Mutating a minibinder against a Raoultella planticola pilus chaperone

The starting design is a 93-residue minibinder that lays one strand alongside a strand of its target, a fimbria/pilus periplasmic chaperone from Raoultella planticola. Every structure and outcome here reflects a computed picture of the interface, not an experiment.

Target: MSQIRISSKINSLFFTLILCLFFGKLAHADIAIDPIHIELGGAESKTQVKLYNNSNDEYVYRSGIIRRQVNGKFDKESKLYLIYPPIGLLKSNSNVELGVVKMKGSIHRVNEKIYLYIQLIPKREEALSEDLVINLTTTILVEIKRKE

Starting design: MIYIKNKPFPPAIIKVPDPNNLPEGATFKLSREKPVSDTVIVKQDLTITLKKNLSFDEIRDLTIEKLAKMGFEAVVTLDDDNIVIIEVSPKPN

Structure prediction before any mutation:
């Protein structure tokens, strides 16, 4: 086991306890997203995705819909679905909710691989020197499956 | 629900050609992509931007300092062609 994962679903770890006092901030992962299985179509034309920031850092997020080609490349934005808002602030130790809708009249073909993406851009830059800047940007892609 | 670590995947190399001959604002990018479940992919982009000409020593010291604050180690060397080699890895625990 190369890593310890903290789960909010207490499987009954005997419990209870005091765990939040002792290992309460064993944050091995700063970002979480839910759900990761999204199906849209028919009567279910919209849903929501929740993005959690379990860190002291603040981010700007950008969202969109993109298609993945057979060769694995993400080549251009798709208009089959919409995710909103397209840009926003993810404050430290907070969460935001994004809406995902299937566009009216759009057709998601069986073999199309469609993803929502959420790109996290740190708001804070280290100001030790403006001569050299280093940024780390993380993008989360979640597949949207068509509902049969 | 899935939890995402905010650290790059395995060690990687960024090459900065002759830093004395770069245009202002030259940017060098390392991109990594990893499936983390059957429906979720995580991409990470690490960029280094040089806003002016910098000496090798300046690039080395600033890069090591800034990456350390982000949780990475860097080994920075200069090759025979005046190319700065930046090897980035997660800090060991």
């Amino acid at each position: 086991m190369s890593q310890i994962r903290i789960s909010s679903k207490i499987n009954s770890l005997f419990f209870t306890l005091i765990l939040c006092l002792f290992f309460g901030k064993l944050a091995h992962a700063d970002i979480a997203i839910d759900p990761i299985h999204i199906e849209l179509g028919g009567a279910e034309s919209k849903t929501q995705v929740k993005l959690y920031n379990n860190s002291n850092d603040e981010y700007v997020y950008r969202s969109g819909i993109i298609r993945r080609q057979v060769n694995g490349k993400f080549d251009k934005e798709s208009k089959l679905y919409l995710i909103y808002p397209p840009i926003g602030l993810l404050k430290s130790n907070s969460n935001v909710e994004l809406g995902v809708v299937k566009m009216k009249g759009s057709i998601h073909r069986v073999n199309e691989k469609i993803y929502l993406y959420i790109q996290l851009i740190p708001k804070r830059e280290e100001a030790l020197s403006e001569d050299l800047v280093i940024n780390l940007t993380t993008t989360i892609l979640v597949e949207i499956k068509r509902k049969e | 629900m899935i939890y995402i670590k905010n650290k790059p995947f395995p060690p990687a190399i960024i090459k900065v050609p002759d830093p004395n001959n770069l245009p202002e604002g030259a940017t060098f990018k390392l991109s990594r992509e990893k499936p983390v479940s059957d429906t979720v992919i995580v991409k990470q982009d690490l960029t280094i931007t040089l806003k002016k000409n910098l000496s090798f020593d300046e690039i080395r010291d600033l890069t090591i300092e800034k990456l350390a604050k982000m949780g990475f180690e860097a080994v920075v060397t200069l090759d025979d062609d005046n190319i700065v080699i930046i090897e980035v890895s997660p800090k060991p625990n």

The binder's third strand and flanking loops, from T39 to K51, form backbone hydrogen bonds along the target from E143 back to D131. Binder L46, I48, L50 and L54, with helix residues L62, K66, L67 and M70, cover a hydrophobic row of target side chains: L132, I134 and L136. The binder's first four residues form another patch around target A29 to I36. Below, residues belong to the binder unless marked as the target's, and the parent is the best design so far.

T39→I leaves predicted binding about the same. Threonine hydrogen bonds to the backbone of target I36, whereas isoleucine rests against target I36, H37 and E143, keeping the backbone pairing. The new packing may offset the lost bond and V40's lost contact with target V142. The starting design remains the parent.

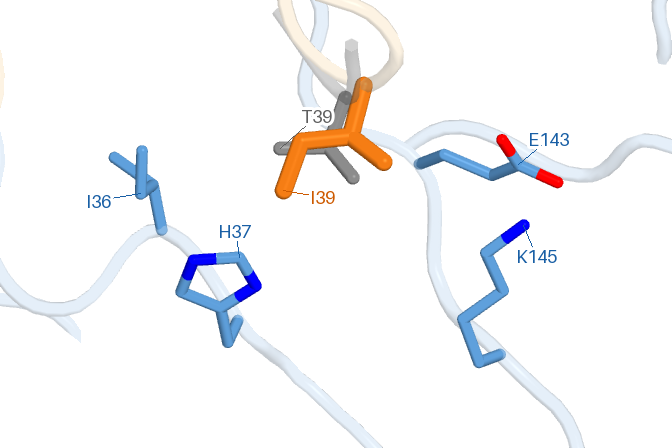
T39→I beside target I36, H37, E143 and K145, with the old side chain gray, the new one orange and target residues blue. Each close-up shows one of several predicted models, with close polar atoms joined by dashes; only those that persist from model to model count as bonds in the text.

I4→F + T47→L brings no clear predicted change. Phenylalanine reaches target I31 and T138 as well as I140, while position 47 keeps only its backbone bond to target N135. Extra contact need not improve a design, and neither mutation is kept.

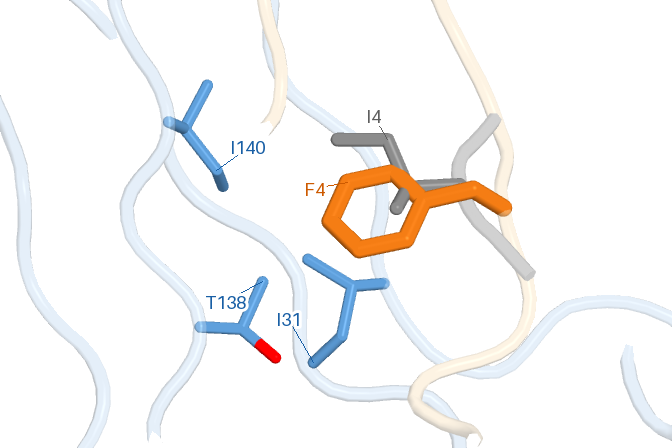
I4→F with target I31, T138 and I140.

E65→R is predicted to bind much like the parent. Neither side chain steadily touches the target from this helix position, which may explain why reversing the charge matters so little. The parent stays.

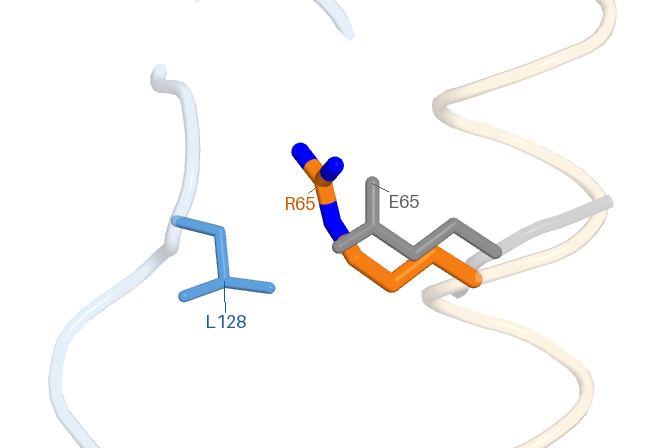
E65→R with target L128.

I2→L + L50→N gives a predicted gain. Leucine 2 retains the backbone bond to target I33 and the contact with target I36. Position 50 goes from packing against target L132 to grazing it and target D131, while helix residue I59 now meets that leucine. Elsewhere, K66 loses a hydrogen bond to the backbone of target L132, and M70 leaves target L136. Repacking around the hydrophobic row may help, but neither mutation can be credited alone. This variant becomes the parent.

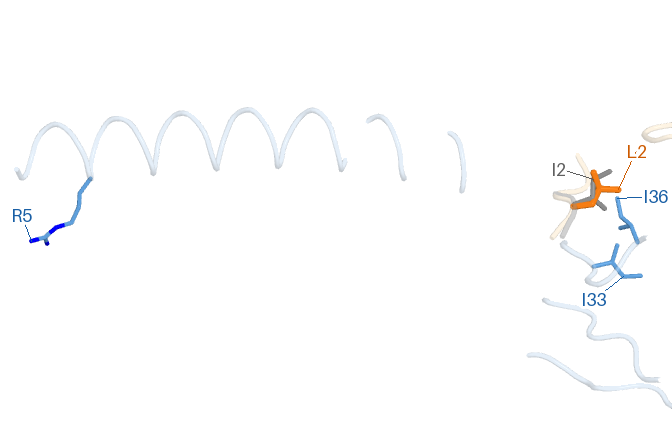
I2→L with target R5, I33 and I36.

F9→L + L54→Y produces a large predicted loss. Position 9 gives up a faint contact with target L136. Tyrosine 54 hydrogen bonds to target D131 but no longer covers target L132, which also loses I59. Polar bonds may be poor compensation for uncovering a hydrophobic side chain, although the change at position 9 could contribute. Both are dropped.

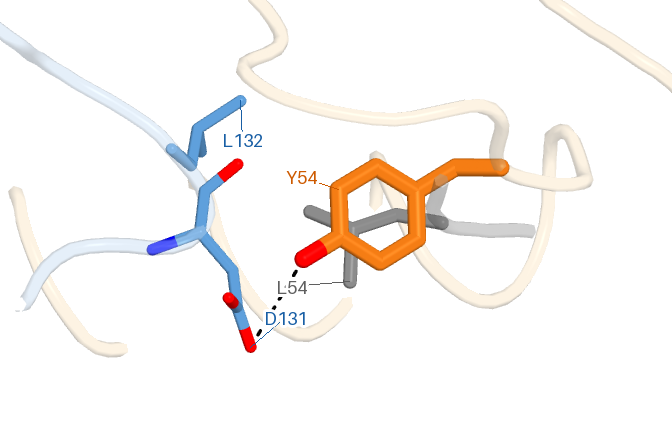
L54→Y with target D131 and L132.

L2→V is predicted to diminish binding sharply, so leucine stays. Valine keeps the same contacts with target I33 and I36. Farther away, I59 leaves target L132, while N6 gains hydrogen bonds to target Y59 and T138. A shorter side chain may fit less snugly, but the local contacts do not explain so large an effect.

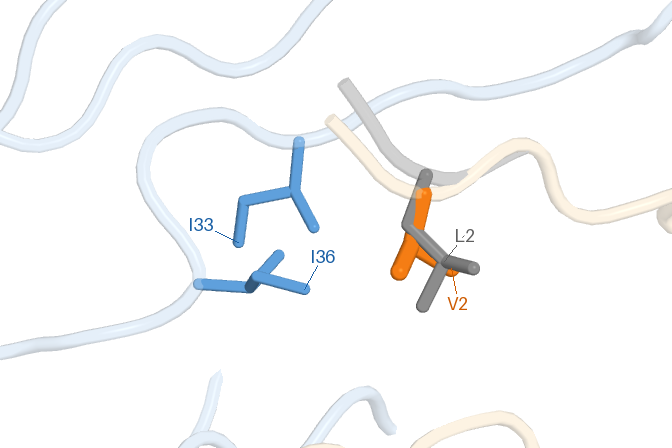
L2→V with target I33 and I36.

With K43→H + T47→N, predicted binding holds roughly level. Both strand positions keep their backbone bonds, to target T139 and N135 respectively. Histidine lacks lysine's packing against target L141, while Q44 picks up target L136. The parent is unchanged.

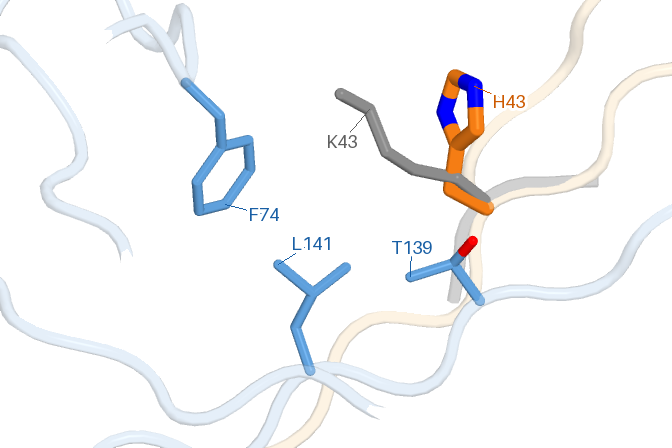
K43→H with target F74, T139 and L141.

Y3→E makes little predicted difference and is not kept. Tyrosine lies against target A29 and A32, whereas glutamate finds no lasting partner. The ring's contact with these small side chains appears dispensable.

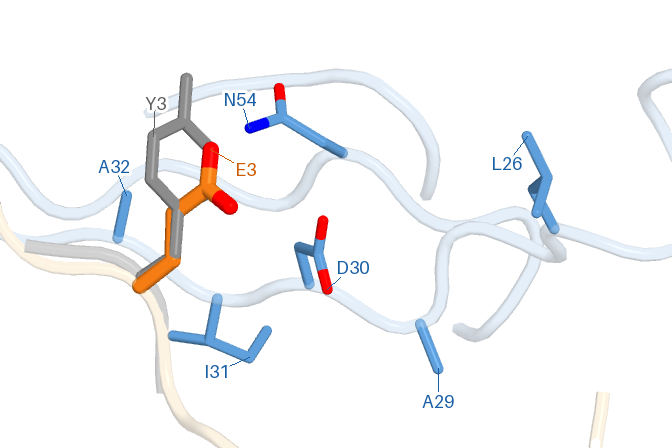
Y3→E with target A29, D30, I31 and A32.

Y3→F + K51→A is about as good a predicted binder as the parent, which stays. Phenylalanine keeps target A29 but loses target A32. Alanine 51 gives up target V133 yet still touches target D131 and bonds to its backbone, suggesting that the main chain matters most there.

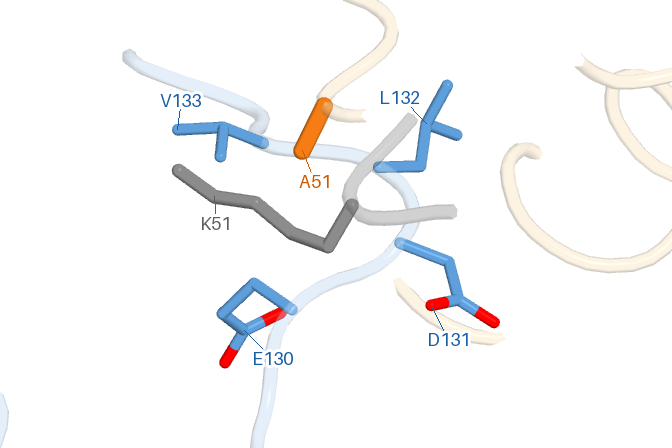
K51→A with target E130, D131, L132 and V133.

L67→K yields a far poorer predicted binder and is discarded. Leucine reaches from the helix to target I134, but lysine makes no stable target contact. The binder shifts, and I59, L62 and K66 all lose target L132. A charge probably disrupts this hydrophobic cluster, since burying it means stripping away its water.

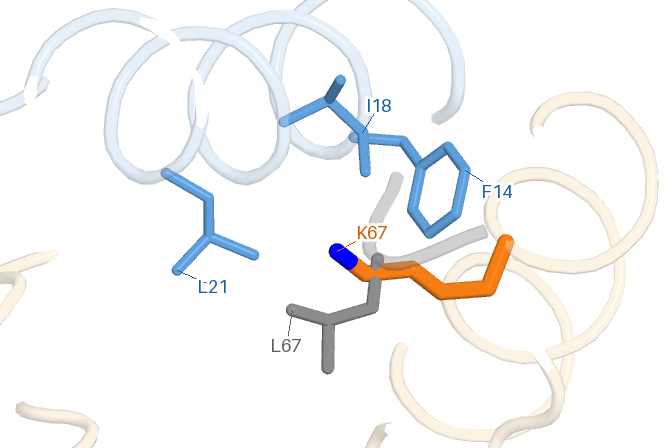
L67→K, with the old binder laid onto the new pose, and target F14, I18 and L21.

I48→L + L62→F causes a steep predicted loss, and the parent stands. Strand position 48 still touches target L132 and I134, and helix position 62 still touches target L132, but I59 loses its contact there. Both replacements are hydrophobic, so altered shape is a plausible cause, though either could be responsible.

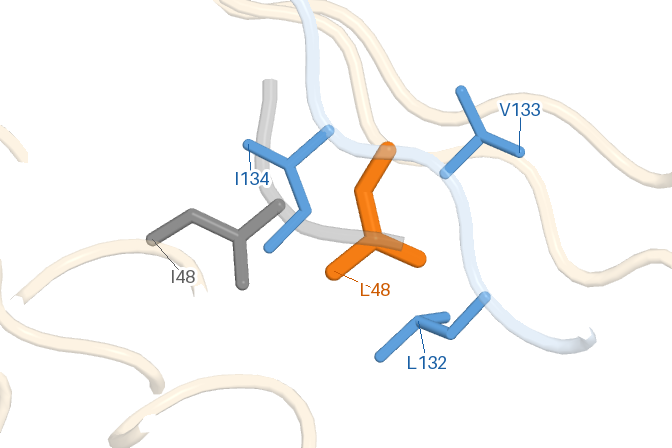
I48→L with target L132, V133 and I134.

V42→E + L67→F is predicted to diminish binding greatly and is set aside. Position 42 only brushes target T138 and T139, before and after. Phenylalanine 67 keeps target I134, but L54 loses target L132. The ring may crowd the cluster, or glutamate, a weaker strand former than valine, may unsettle the pairing strand.

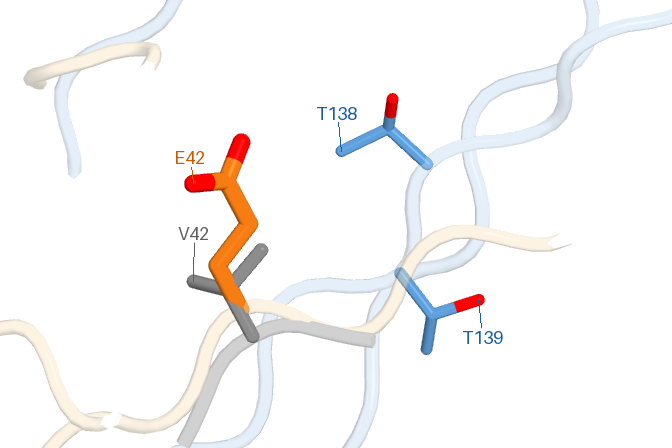
V42→E with target T138 and T139.

K43→H alone brings a large predicted loss. The backbone bond to target T139 survives, packing against target L141 disappears, and the binder shifts. The same packing was lost without penalty alongside T47→N, so that contact cannot by itself explain the result. The effect seems to depend on context, and lysine stays.

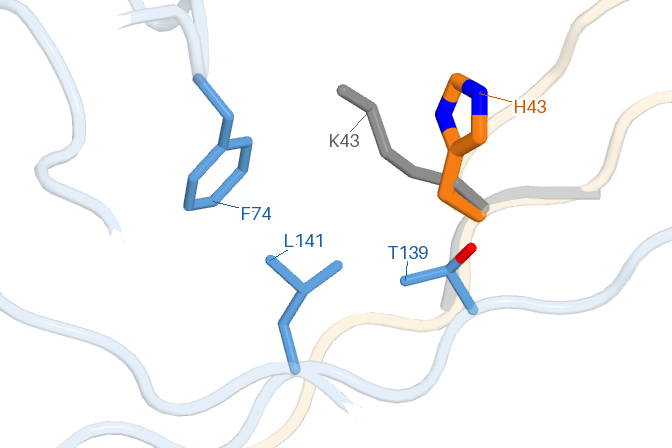
K43→H beside target F74, T139 and L141.

L54→I + L62→F makes a much poorer predicted binder and is dropped. Both positions still touch target L132, but the binder sits differently: I59 loses target L132, L46 loses target I134, and Q44 loses its hydrogen bond to target T138. Both variants carrying F62 fare badly, which suggests crowding by the ring, but neither isolates it.

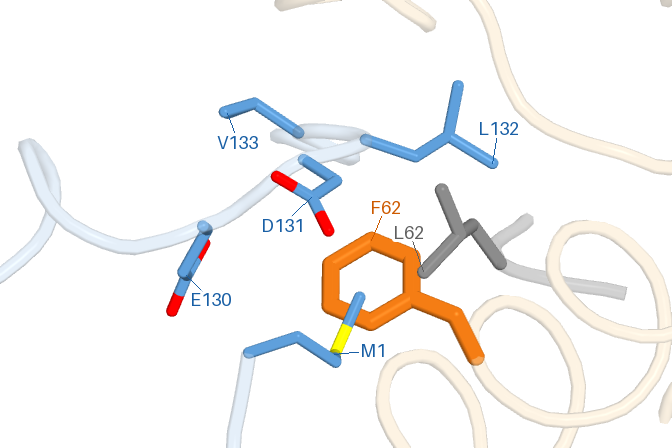
L62→F with target E130, D131, L132 and V133.

K34→E is predicted to boost binding. Neither residue at this second-strand position steadily contacts the target. Elsewhere, L2 adds packing against target I33, and Q44 against target L136, although the latter also appears in variants that do not improve. The charge reversal may act indirectly, but the contacts leave the reason open. This variant becomes the parent.

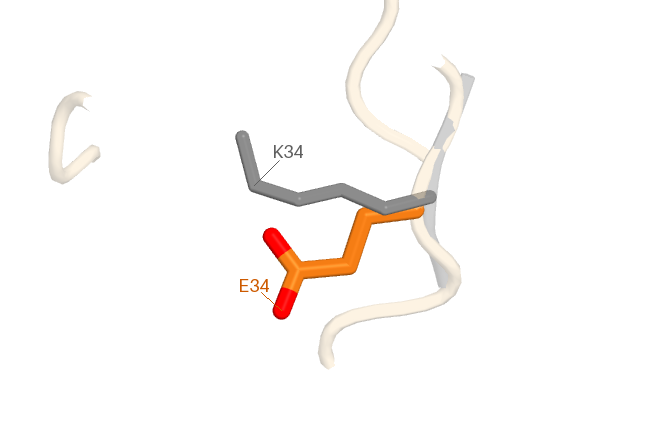
K34→E, with no target residue close enough to draw.

Q44→Y results in a predicted loss. Glutamine packs against target L136 and T138 and hydrogen bonds to the latter. Tyrosine keeps only the packing against target T138, and L2 loses its packing against target I33. A flexible amide seems to suit the threonine hydroxyl better than a rigid ring does, and glutamine stays.

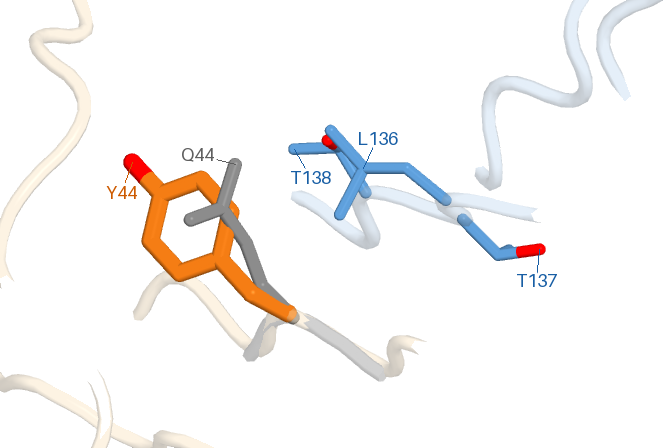
Q44→Y with target L136, T137 and T138.

T47→K leaves predicted binding essentially unchanged and is not kept. Like threonine, leucine and asparagine before it, lysine makes only the backbone bond to target N135, which needs no particular side chain.

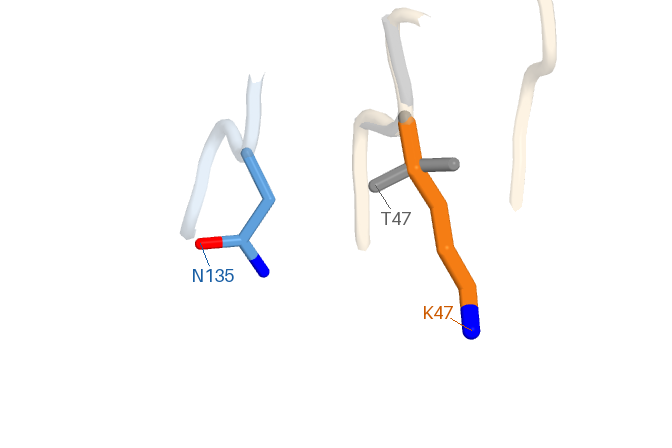
T47→K with target N135.

The best design carries I2→L + K34→E + L50→N. It is a far better predicted binder than the starting design, and its interface is modelled with confidence.

Final design: MLYIKNKPFPPAIIKVPDPNNLPEGATFKLSREEPVSDTVIVKQDLTITNKKNLSFDEIRDLTIEKLAKMGFEAVVTLDDDNIVIIEVSPKPN

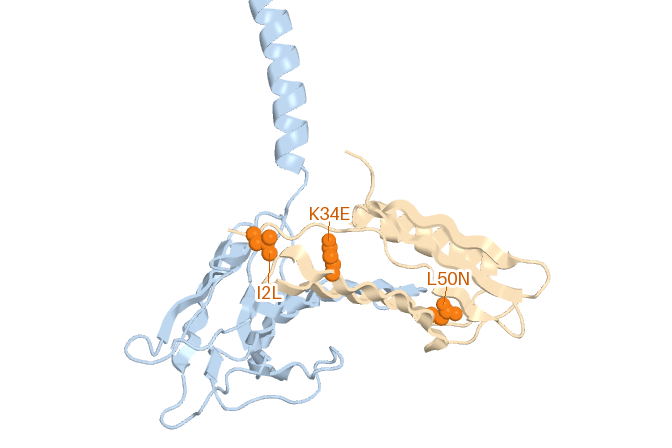
The whole final complex, with the target pale blue, the binder pale orange and side chains that differ from the start as orange spheres.

The predictions favor a binder that pairs its backbone along target D131 to E143 and covers target L132, I134 and L136 with closely fitted nonpolar groups. L46, I48, L54, I59, L62, L67, M70, F72 and the long side chain of K66 supply that cover. At the strand's other end, hydrophobic V40 meets target I36 and V142, and I41 meets target F74, Y115 and L141. The predictions also favor leucine at 2 together with asparagine at 50, glutamate at 34, lysine at 43 and a hydrogen-bonding glutamine at 44. Positions 3, 4, 39, 47, 51 and 65 tolerate the replacements tried.

The changes to avoid, by these predictions, are lysine at 67, valine at 2, tyrosine at 44 and histidine at 43 on its own. Reshaping the cluster at 48, 54, 62 and 67 also looks risky, especially with aromatic rings, although that evidence comes from paired mutations.